Student: The target is a four helix bundle protein from Cyclobacteriaceae.

Target sequence: MHNFKELKVWQKAVDLAVKIYTVTKSFPVKEKFGLFSQMRRAGVSISSNIAEGCAKTSSKSFVNSLKVSLDESFEFETQLIISERVGILDPEIGKEMETDLSEIQRMIMGLKTSLEAKS

Starting binder: MLTRKEIRELTKDLFKSLKKTHPVFKPLPEEDAEDFMDQIFKEKGSLSFKEFIHYFLTYLLEKAIN

The predicted pose of the binder on its target:
Amino acid sequence: MHNFKELKVWQKAVDLAVKIYTVTKSFPVKEKFGLFSQMRRAGVSISSNIAEGCAKTSSKSFVNSLKVSLDESFEFETQLIISERVGILDPEIGKEMETDLSEIQRMIMGLKTSLEAKS
Amino acid sequence: MLTRKEIRELTKDLFKSLKKTHPVFKPLPEEDAEDFMDQIFKEKGSLSFKEFIHYFLTYLLEKAIN
């Protein structure tokens, strides 16, 4: 149940959540029941699933939690693209966040592969 | 499912670590930590570890950034 706080991918996922909270603060009020809340939820879920995986006692359970985190990251990525295309997210900020997200996704996949190789 | 005592301890540990790595998070007095627990237990009744991490991070982000 400890060590997730020292894991770089978890720290970066928290950074992403901070960034999405900051960026969505400017979203139109009418989006609060749609993209605003969905993006915030998905952004935080990347972190919470990594943390849950670290608390598991087996590599298989850890891998499963990381897979769920990846799933949340793809949902978040879709929402990011939609918010750019509908004009509520600045494309320059969106590109920066996609770069950050892509790095996180690669780190999750690498950790997952490493855990699978150890069995 | 986590007990309230376990959540209280996790809240202290998690916030201490988060403050070091993410200084955007504002100080969390014990009164506010108890308030978080009151709200969550009223809404959900109990929390898994994943739910705790998710809702506590959400709570801190709402306070830091709103």
């Amino acid at each position: 149940m400890h060590n997730f706080k020292e894991l770089k991918v978890w720290q970066k996922a928290v950074d992403l959540a901070v960034k999405i909270y900051t960026v969505t603060k400017s979203f139109p009020v009418k989006e609060k029941f749609g993209l605003f809340s969905q993006m915030r939820r998905a952004g935080v879920s990347i972190s919470s699933n990594i943390a849950e995986g670290c608390a598991k006692t087996s590599s298989k359970s850890f891998v499963n939690s990381l897979k769920v985190s990846l799933d949340e990251s793809f949902e978040f990525e879709t929402q990011l693209i939609i918010s750019e295309r509908v004009g509520i997210l600045d494309p320059e900020i969106g590109k920066e966040m996609e770069t950050d997200l892509s790095e996180i996704q690669r780190m999750i996949m690498g950790l997952k592969t490493s855990l699978e190789a150890k069995s | 499912m986590l007990t309230r005592k376990e959540i209280r301890e996790l809240t202290k540990d998690l916030f201490k670590s988060l403050k070091k790595t993410h200084p955007v998070f504002k100080p969390l007095p014990e009164e506010d930590a108890e308030d978080f627990m009151d709200q969550i237990f009223k809404e959900k009744g109990s929390l898994s570890f994943k739910e705790f991490i998710h809702y506590f991070l959400t709570y801190l982000l709402e306070k830091a950034i709103n």

Tutor: Every structure and outcome here is a computed prediction, and none is a laboratory measurement.

Student: What would you expect from Leu10Glu and Leu57Ser in the binder?

Tutor: Stronger binding, probably, so this variant becomes the parent. Leu10 has no lasting contact, whereas Glu10 brushes the target's Lys5, plausibly helped by their opposite charges. Ser57 keeps little of leucine's contact with target Val44. Elsewhere, binder Asn66 gains a hydrogen bond to Arg40, and binder Phe25 leaves Val14. Neither change can be credited alone.

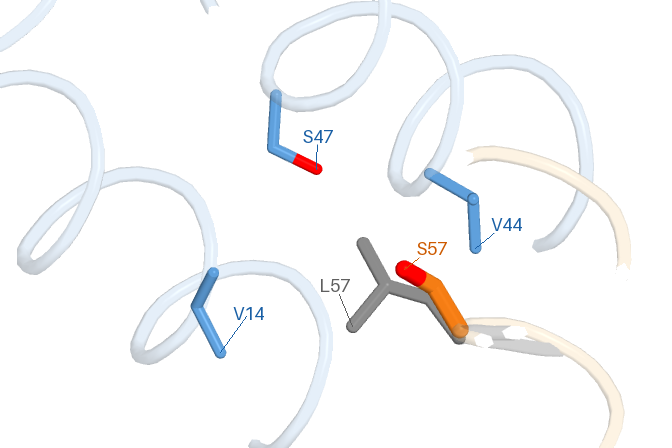
Leu57Ser near target Val14, Val44 and Ser47, with the old side chain gray, the new one orange and target residues blue. Each close-up shows one of several predicted models, with close polar atoms joined by dashes; the discussion ignores those that don't recur across predictions.

Student: Would His54Thr with Ile65Trp be a step backward?

Tutor: Yes, predicted binding worsens sharply, and no reliable complex emerges. In the parent, His54 rests on target Val44 and Ser45, and Ile65 on Val18 and Tyr21. Threonine may be too short, or tryptophan too bulky.

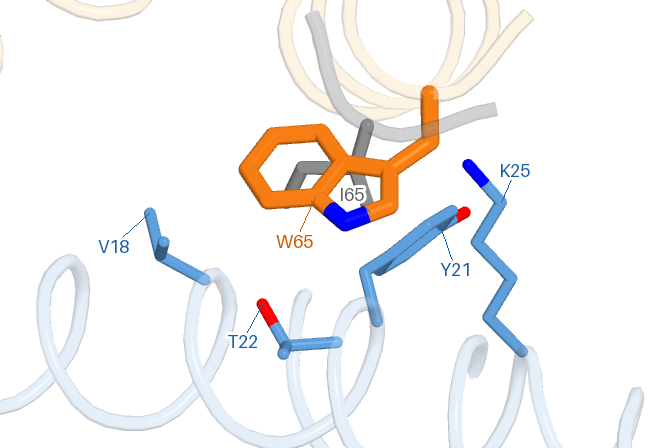
Ile65Trp beside target Val18, Tyr21, Thr22 and Lys25.

Student: Should Val24Ala with Glu62Lys go into affinity maturation?

Tutor: No, the pair is predicted to undermine binding badly, leaving the placement uncertain. Alanine trims a side chain that covers target Val18. Glu62 lies against Tyr21 and forms a salt bridge with Arg40, which would probably repel lysine.

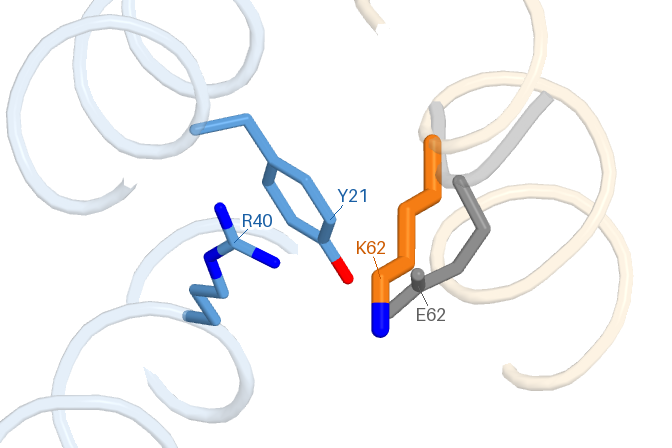
Glu62Lys overlaid on the parent's pose, near target Tyr21 and Arg40.

Student: How would you rate Glu10Ala with Thr58Asp for affinity?

Tutor: Strongly negative, most likely, with no dependable pose. Alanine removes the charge near target Lys5. Thr58 grazes Tyr21 and Val44, a greasy setting that may suit aspartate poorly.

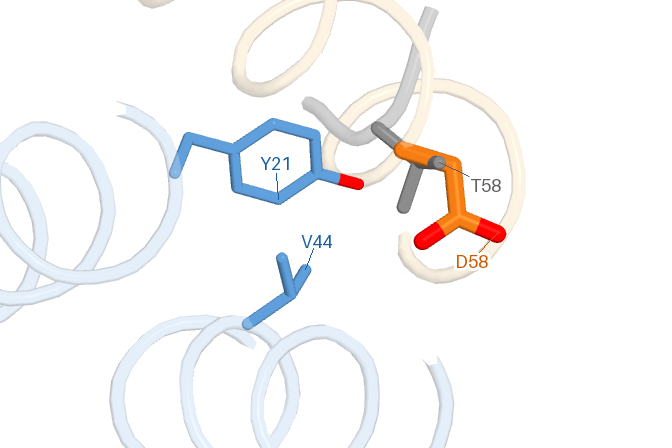
Thr58Asp overlaid on the parent's pose, near target Tyr21 and Val44.

Student: What should I expect from Glu10Ser and Ser17Leu?

Tutor: Much weaker predicted binding, without a settled arrangement. Both original residues meet the target's Lys5, Glu10 lightly and Ser17 more closely. Losing the acid could matter, as could crowding the lysine with leucine.

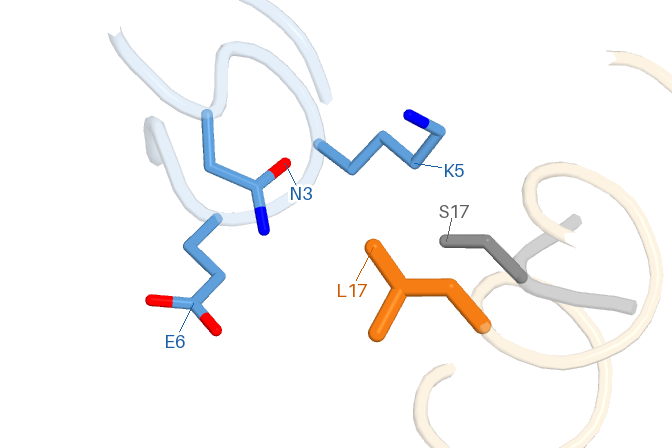
Ser17Leu overlaid on the parent's pose, near target Asn3, Lys5 and Glu6.

Student: Do Phe49Trp and Leu61Tyr set the binder back?

Tutor: Yes, a long way in the prediction, which finds no convincing fit. Phe49 nestles against target Phe4, Glu52 and Ala55, and Leu61 against Ala17, Val18 and Tyr21. Both replacements are larger, so one or both sites may lack spare room.

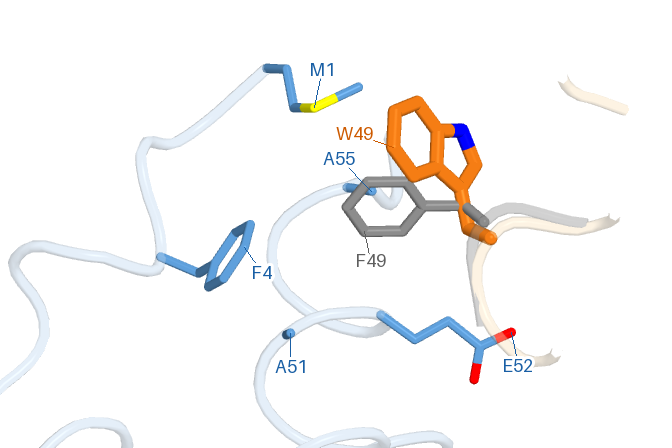
Phe49Trp overlaid on the parent's pose, near target Met1, Phe4, Ala51, Glu52 and Ala55.

Student: Are Glu10Ala and Lys50Gln worth taking forward?

Tutor: No, modelled binding falls steeply and the binder sits differently. Lys50 hydrogen-bonds to target Asn49 and lies against Glu52, whereas Gln50 only skims Gln38. Ala10 has no lasting contact. The lost charges may have helped orient the binder.

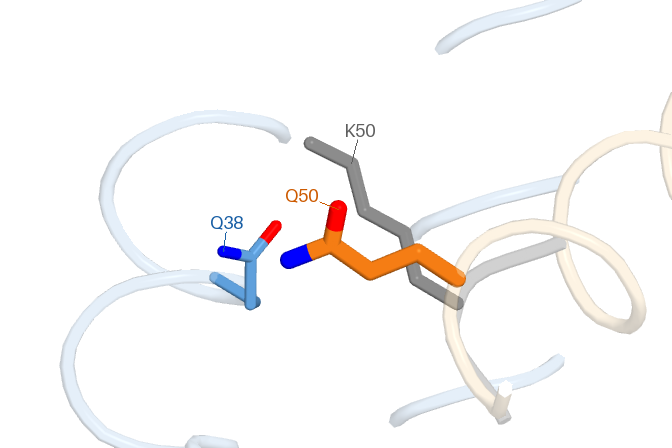
Lys50Gln near target Gln38, with the parent overlaid on the new pose.

Student: Is Phe25Val with Asn66Gly positive, negative or null?

Tutor: Very negative, most likely, and the docking is unresolved. Valine shrinks the side chain that leans on target Val18 in the parent, while glycine has no side chain to replace Asn66's hydrogen bond to Arg40.

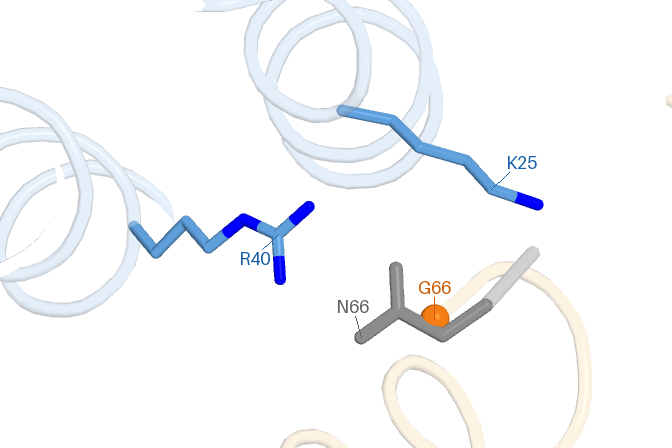
Asn66Gly beside target Lys25 and Arg40.

Student: What would Asp13Asn and Asn66Ser do?

Tutor: Expect far weaker binding. Asn13 brushes target Lys5 just as aspartate does. Ser66 only grazes Lys25 and Arg40, giving up the hydrogen bond, and binder Glu62 loses its salt bridge to Arg40 too. That loosened hold on the arginine is a plausible cause.

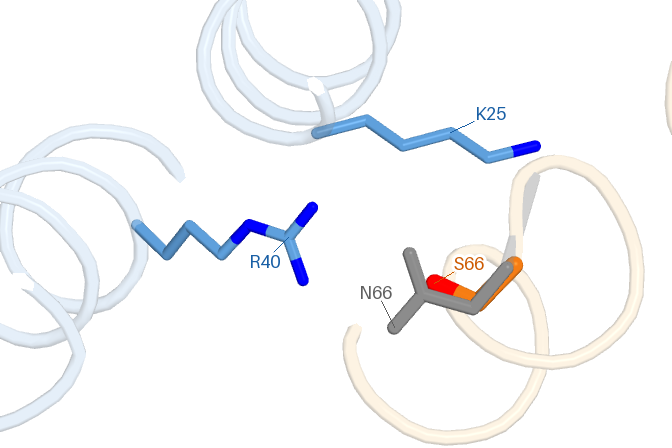
Asn66Ser beside target Lys25 and Arg40.

Student: Would Leu14Phe with Phe25His lose ground?

Tutor: Yes, a great deal by prediction, with no trustworthy pose. Leu14 fits against the target's Phe4, Lys5 and Trp10, where a rigid ring may not settle. Histidine also offers target Val18 a more polar partner than Phe25.

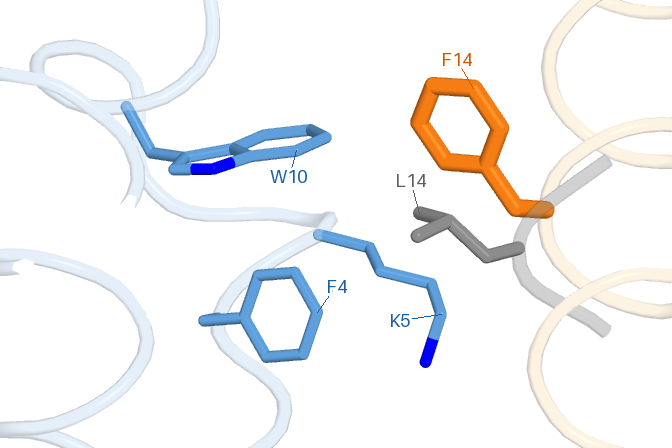
Leu14Phe overlaid on the parent's pose, near target Phe4, Lys5 and Trp10.

Student: Do Leu14Tyr and His54Ser belong in a maturation round?

Tutor: No, they seem to damage predicted binding severely, and the complex is uncertain. Tyrosine puts another ring beside target Phe4 and Trp10, while serine probably cannot cover Val44 and Ser45 as His54 does.

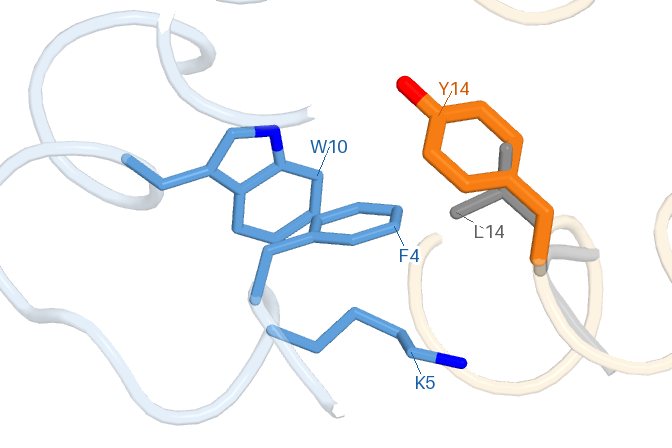
Leu14Tyr beside target Phe4, Lys5 and Trp10.

Student: What rating do Leu14Phe and Leu18Phe get?

Tutor: Heavily negative for predicted affinity, again without a credible fit. Both leucines touch the target's Trp10. Every aromatic at binder position 14 has fared poorly, which suggests limited space, although each comes with a second change.

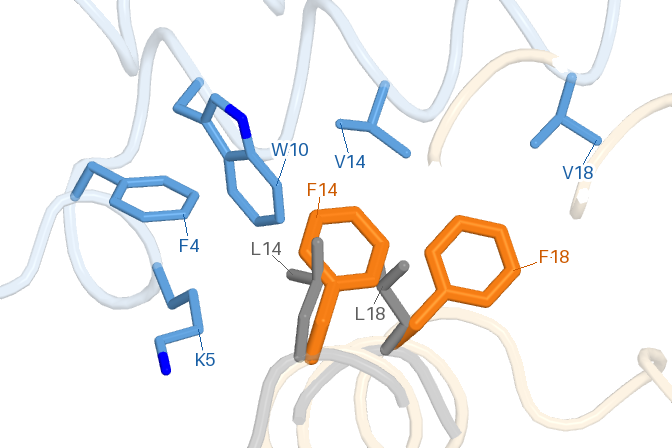
Leu14Phe and Leu18Phe near target Phe4, Lys5, Trp10, Val14 and Val18.

Student: What do you expect of Asp13Tyr with Leu61Met?

Tutor: Much weaker binding, likely, in a different pose. Position 13 moves from target Lys5 to Ile81 and Arg85. Position 61 abandons Ala17, Val18 and Tyr21 for Leu70 and Asp71. These contacts describe the move without explaining it.

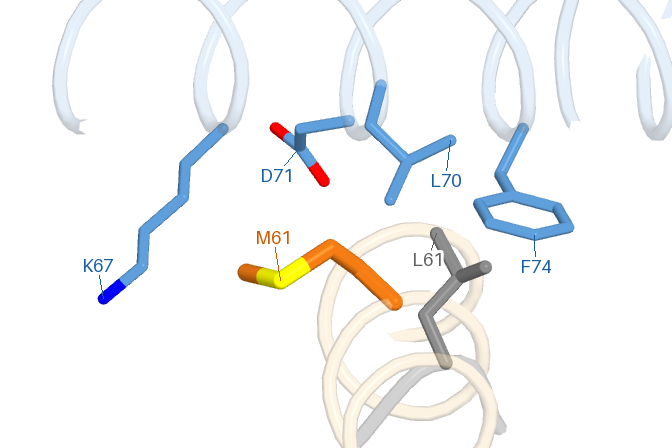
Leu61Met near target Lys67, Leu70, Asp71 and Phe74, with the parent overlaid on the new pose.

Student: Is Ser17Gly with Val24Ala a backward move?

Tutor: Yes, a large one in the prediction, which cannot place the binder reliably. Both changes remove contact surface, against target Lys5 and Val18 respectively. Glycine may also destabilize the binder's first helix.

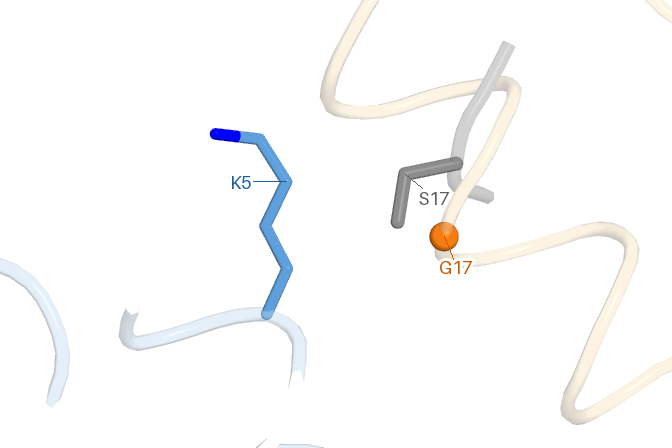
Ser17Gly overlaid on the parent's pose, near target Lys5.

Student: Should we carry Phe25Trp and His54Tyr into maturation?

Tutor: No, computed binding drops sharply and no clear pose remains. Tryptophan may crowd the binder loop beside target Val18, or tyrosine may overfill the spot His54 occupies on Val44 and Ser45.

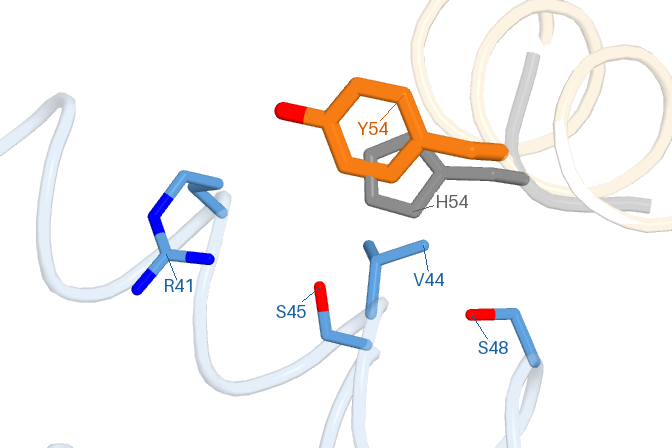
His54Tyr beside target Arg41, Val44, Ser45 and Ser48.

Student: How do His54Phe and Asn66Asp rate?

Tutor: Positive for affinity, most likely, and this becomes the parent. Phe54 keeps the contact with target Val44 and trades Ser45 for Arg41, whose long side chain can lie against a ring. Asp66 turns the hydrogen bond with Arg40 into a salt bridge, while binder Glu62 lets go of Arg40 and Tyr21. Either change could drive the gain. Tyrosine differs from Phe54 by just a hydroxyl, so the previous setback may reflect that group or the accompanying Phe25Trp.

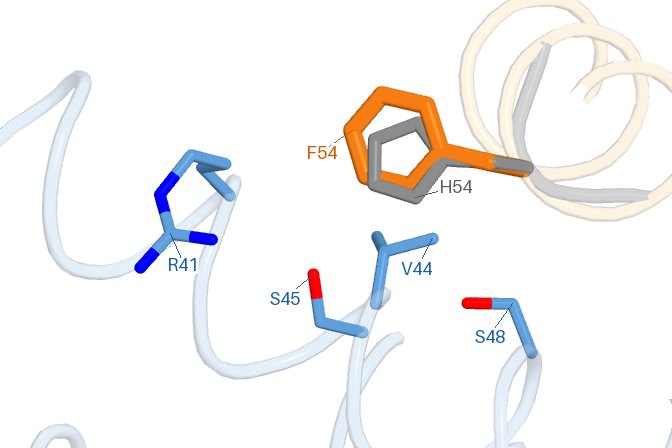
His54Phe beside target Arg41, Val44, Ser45 and Ser48.

Student: What would happen with Leu14Thr and His22Lys?

Tutor: Expect much weaker binding, with no dependable complex. His22, in a binder loop, hydrogen-bonds to the target's Gln11 backbone and Asp15, and touches Val14. Flexible lysine probably cannot reproduce that geometry, and threonine offers Phe4 and Trp10 less hydrophobic surface than leucine.

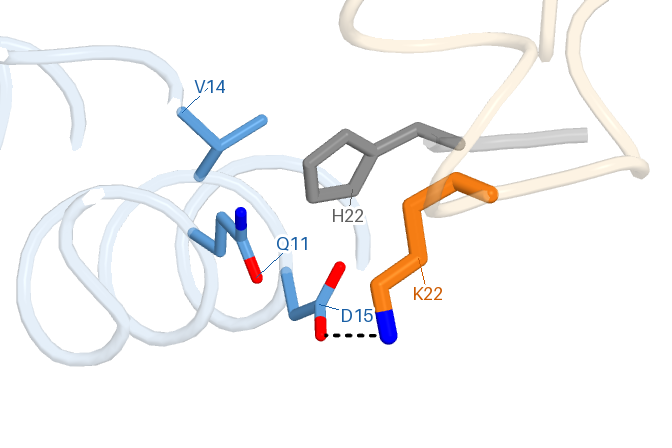
His22Lys beside target Gln11, Val14 and Asp15.

Student: Would Glu10Gln with Ile40Val be a step backward?

Tutor: No, predicted binding more or less stands still, so the parent stays. Gln10 brushes target Lys5, as glutamate does, and also Met1. Position 40, on the binder's second helix, has no lasting target contact either way. The charge at position 10 therefore looks dispensable in this parent.

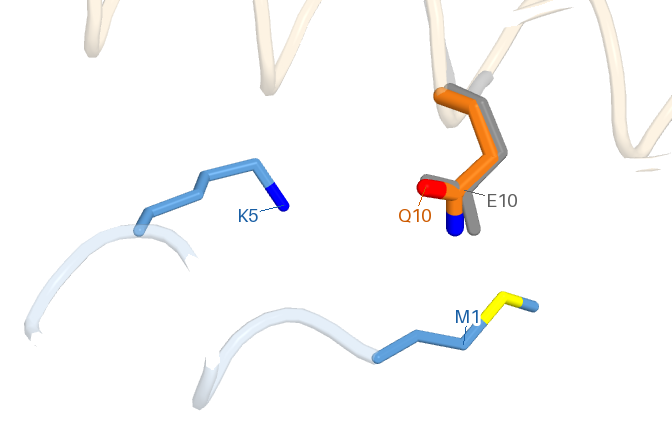
Glu10Gln beside target Met1 and Lys5.

Student: Should Asp13Ser and Ser57Ile go into the maturation round?

Tutor: Yes, they seem to boost predicted binding, and both are kept. Ser13 still just brushes target Lys5, but Ile57 sits firmly against Val44, which serine hardly reaches. Binder Glu10 gains a salt bridge to Lys5, Phe49 picks up Met1, and Lys50 exchanges its Asn49 hydrogen bond for contact with Ser48. Restored hydrophobic contact may help, but it isn't isolated, and an earlier gain came with removing leucine from position 57.

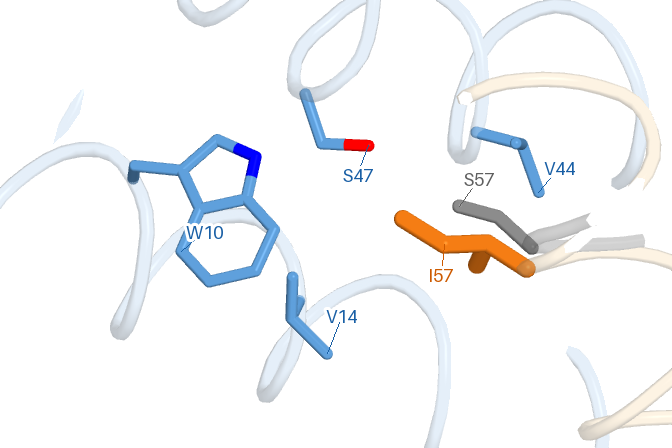
Ser57Ile near target Trp10, Val14, Val44 and Ser47.

Student: Which design comes out best overall?

Tutor: That last variant, which is predicted to bind far better than the start, with a confidently modelled interface. It carries Leu10Glu, Asp13Ser, His54Phe, Leu57Ile and Asn66Asp.

Final binder: MLTRKEIREETKSLFKSLKKTHPVFKPLPEEDAEDFMDQIFKEKGSLSFKEFIFYFITYLLEKAID

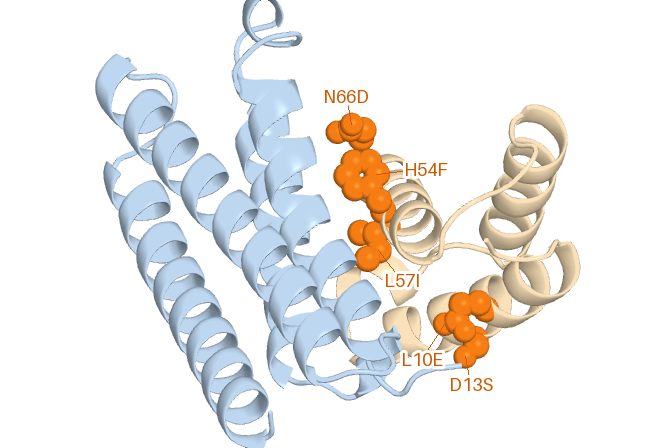
The final complex, with the target pale blue, the binder pale orange and side chains that differ from the start as orange spheres.

Student: So what does this target want from a binder?

Tutor: The predictions favor closely fitted hydrophobic side chains. On the binder's first helix, Leu14 and Leu18 cover target Trp10. On the third, Phe49 and Ile53 meet Phe4 and Ala51, Phe54 and Ile57 cover Val44, and Leu61 and Ile65 meet Val18 and Tyr21. The loop's Val24 also rests on Val18.

Around these, they favor matched polar partners: His22 for target Gln11 and Asp15, an acid at 66 for Arg40, Lys50 beside Glu52, and glutamate or glutamine at 10 with a small Ser17 beside Lys5.

They disfavor variants with aromatics at 14, bulkier residues at 25, 49, 61 or 65, trimmed side chains at 24, 54 or 66, an acid at 58, or a positive charge facing Arg40. Since every variant pairs two changes, each preference remains an inference.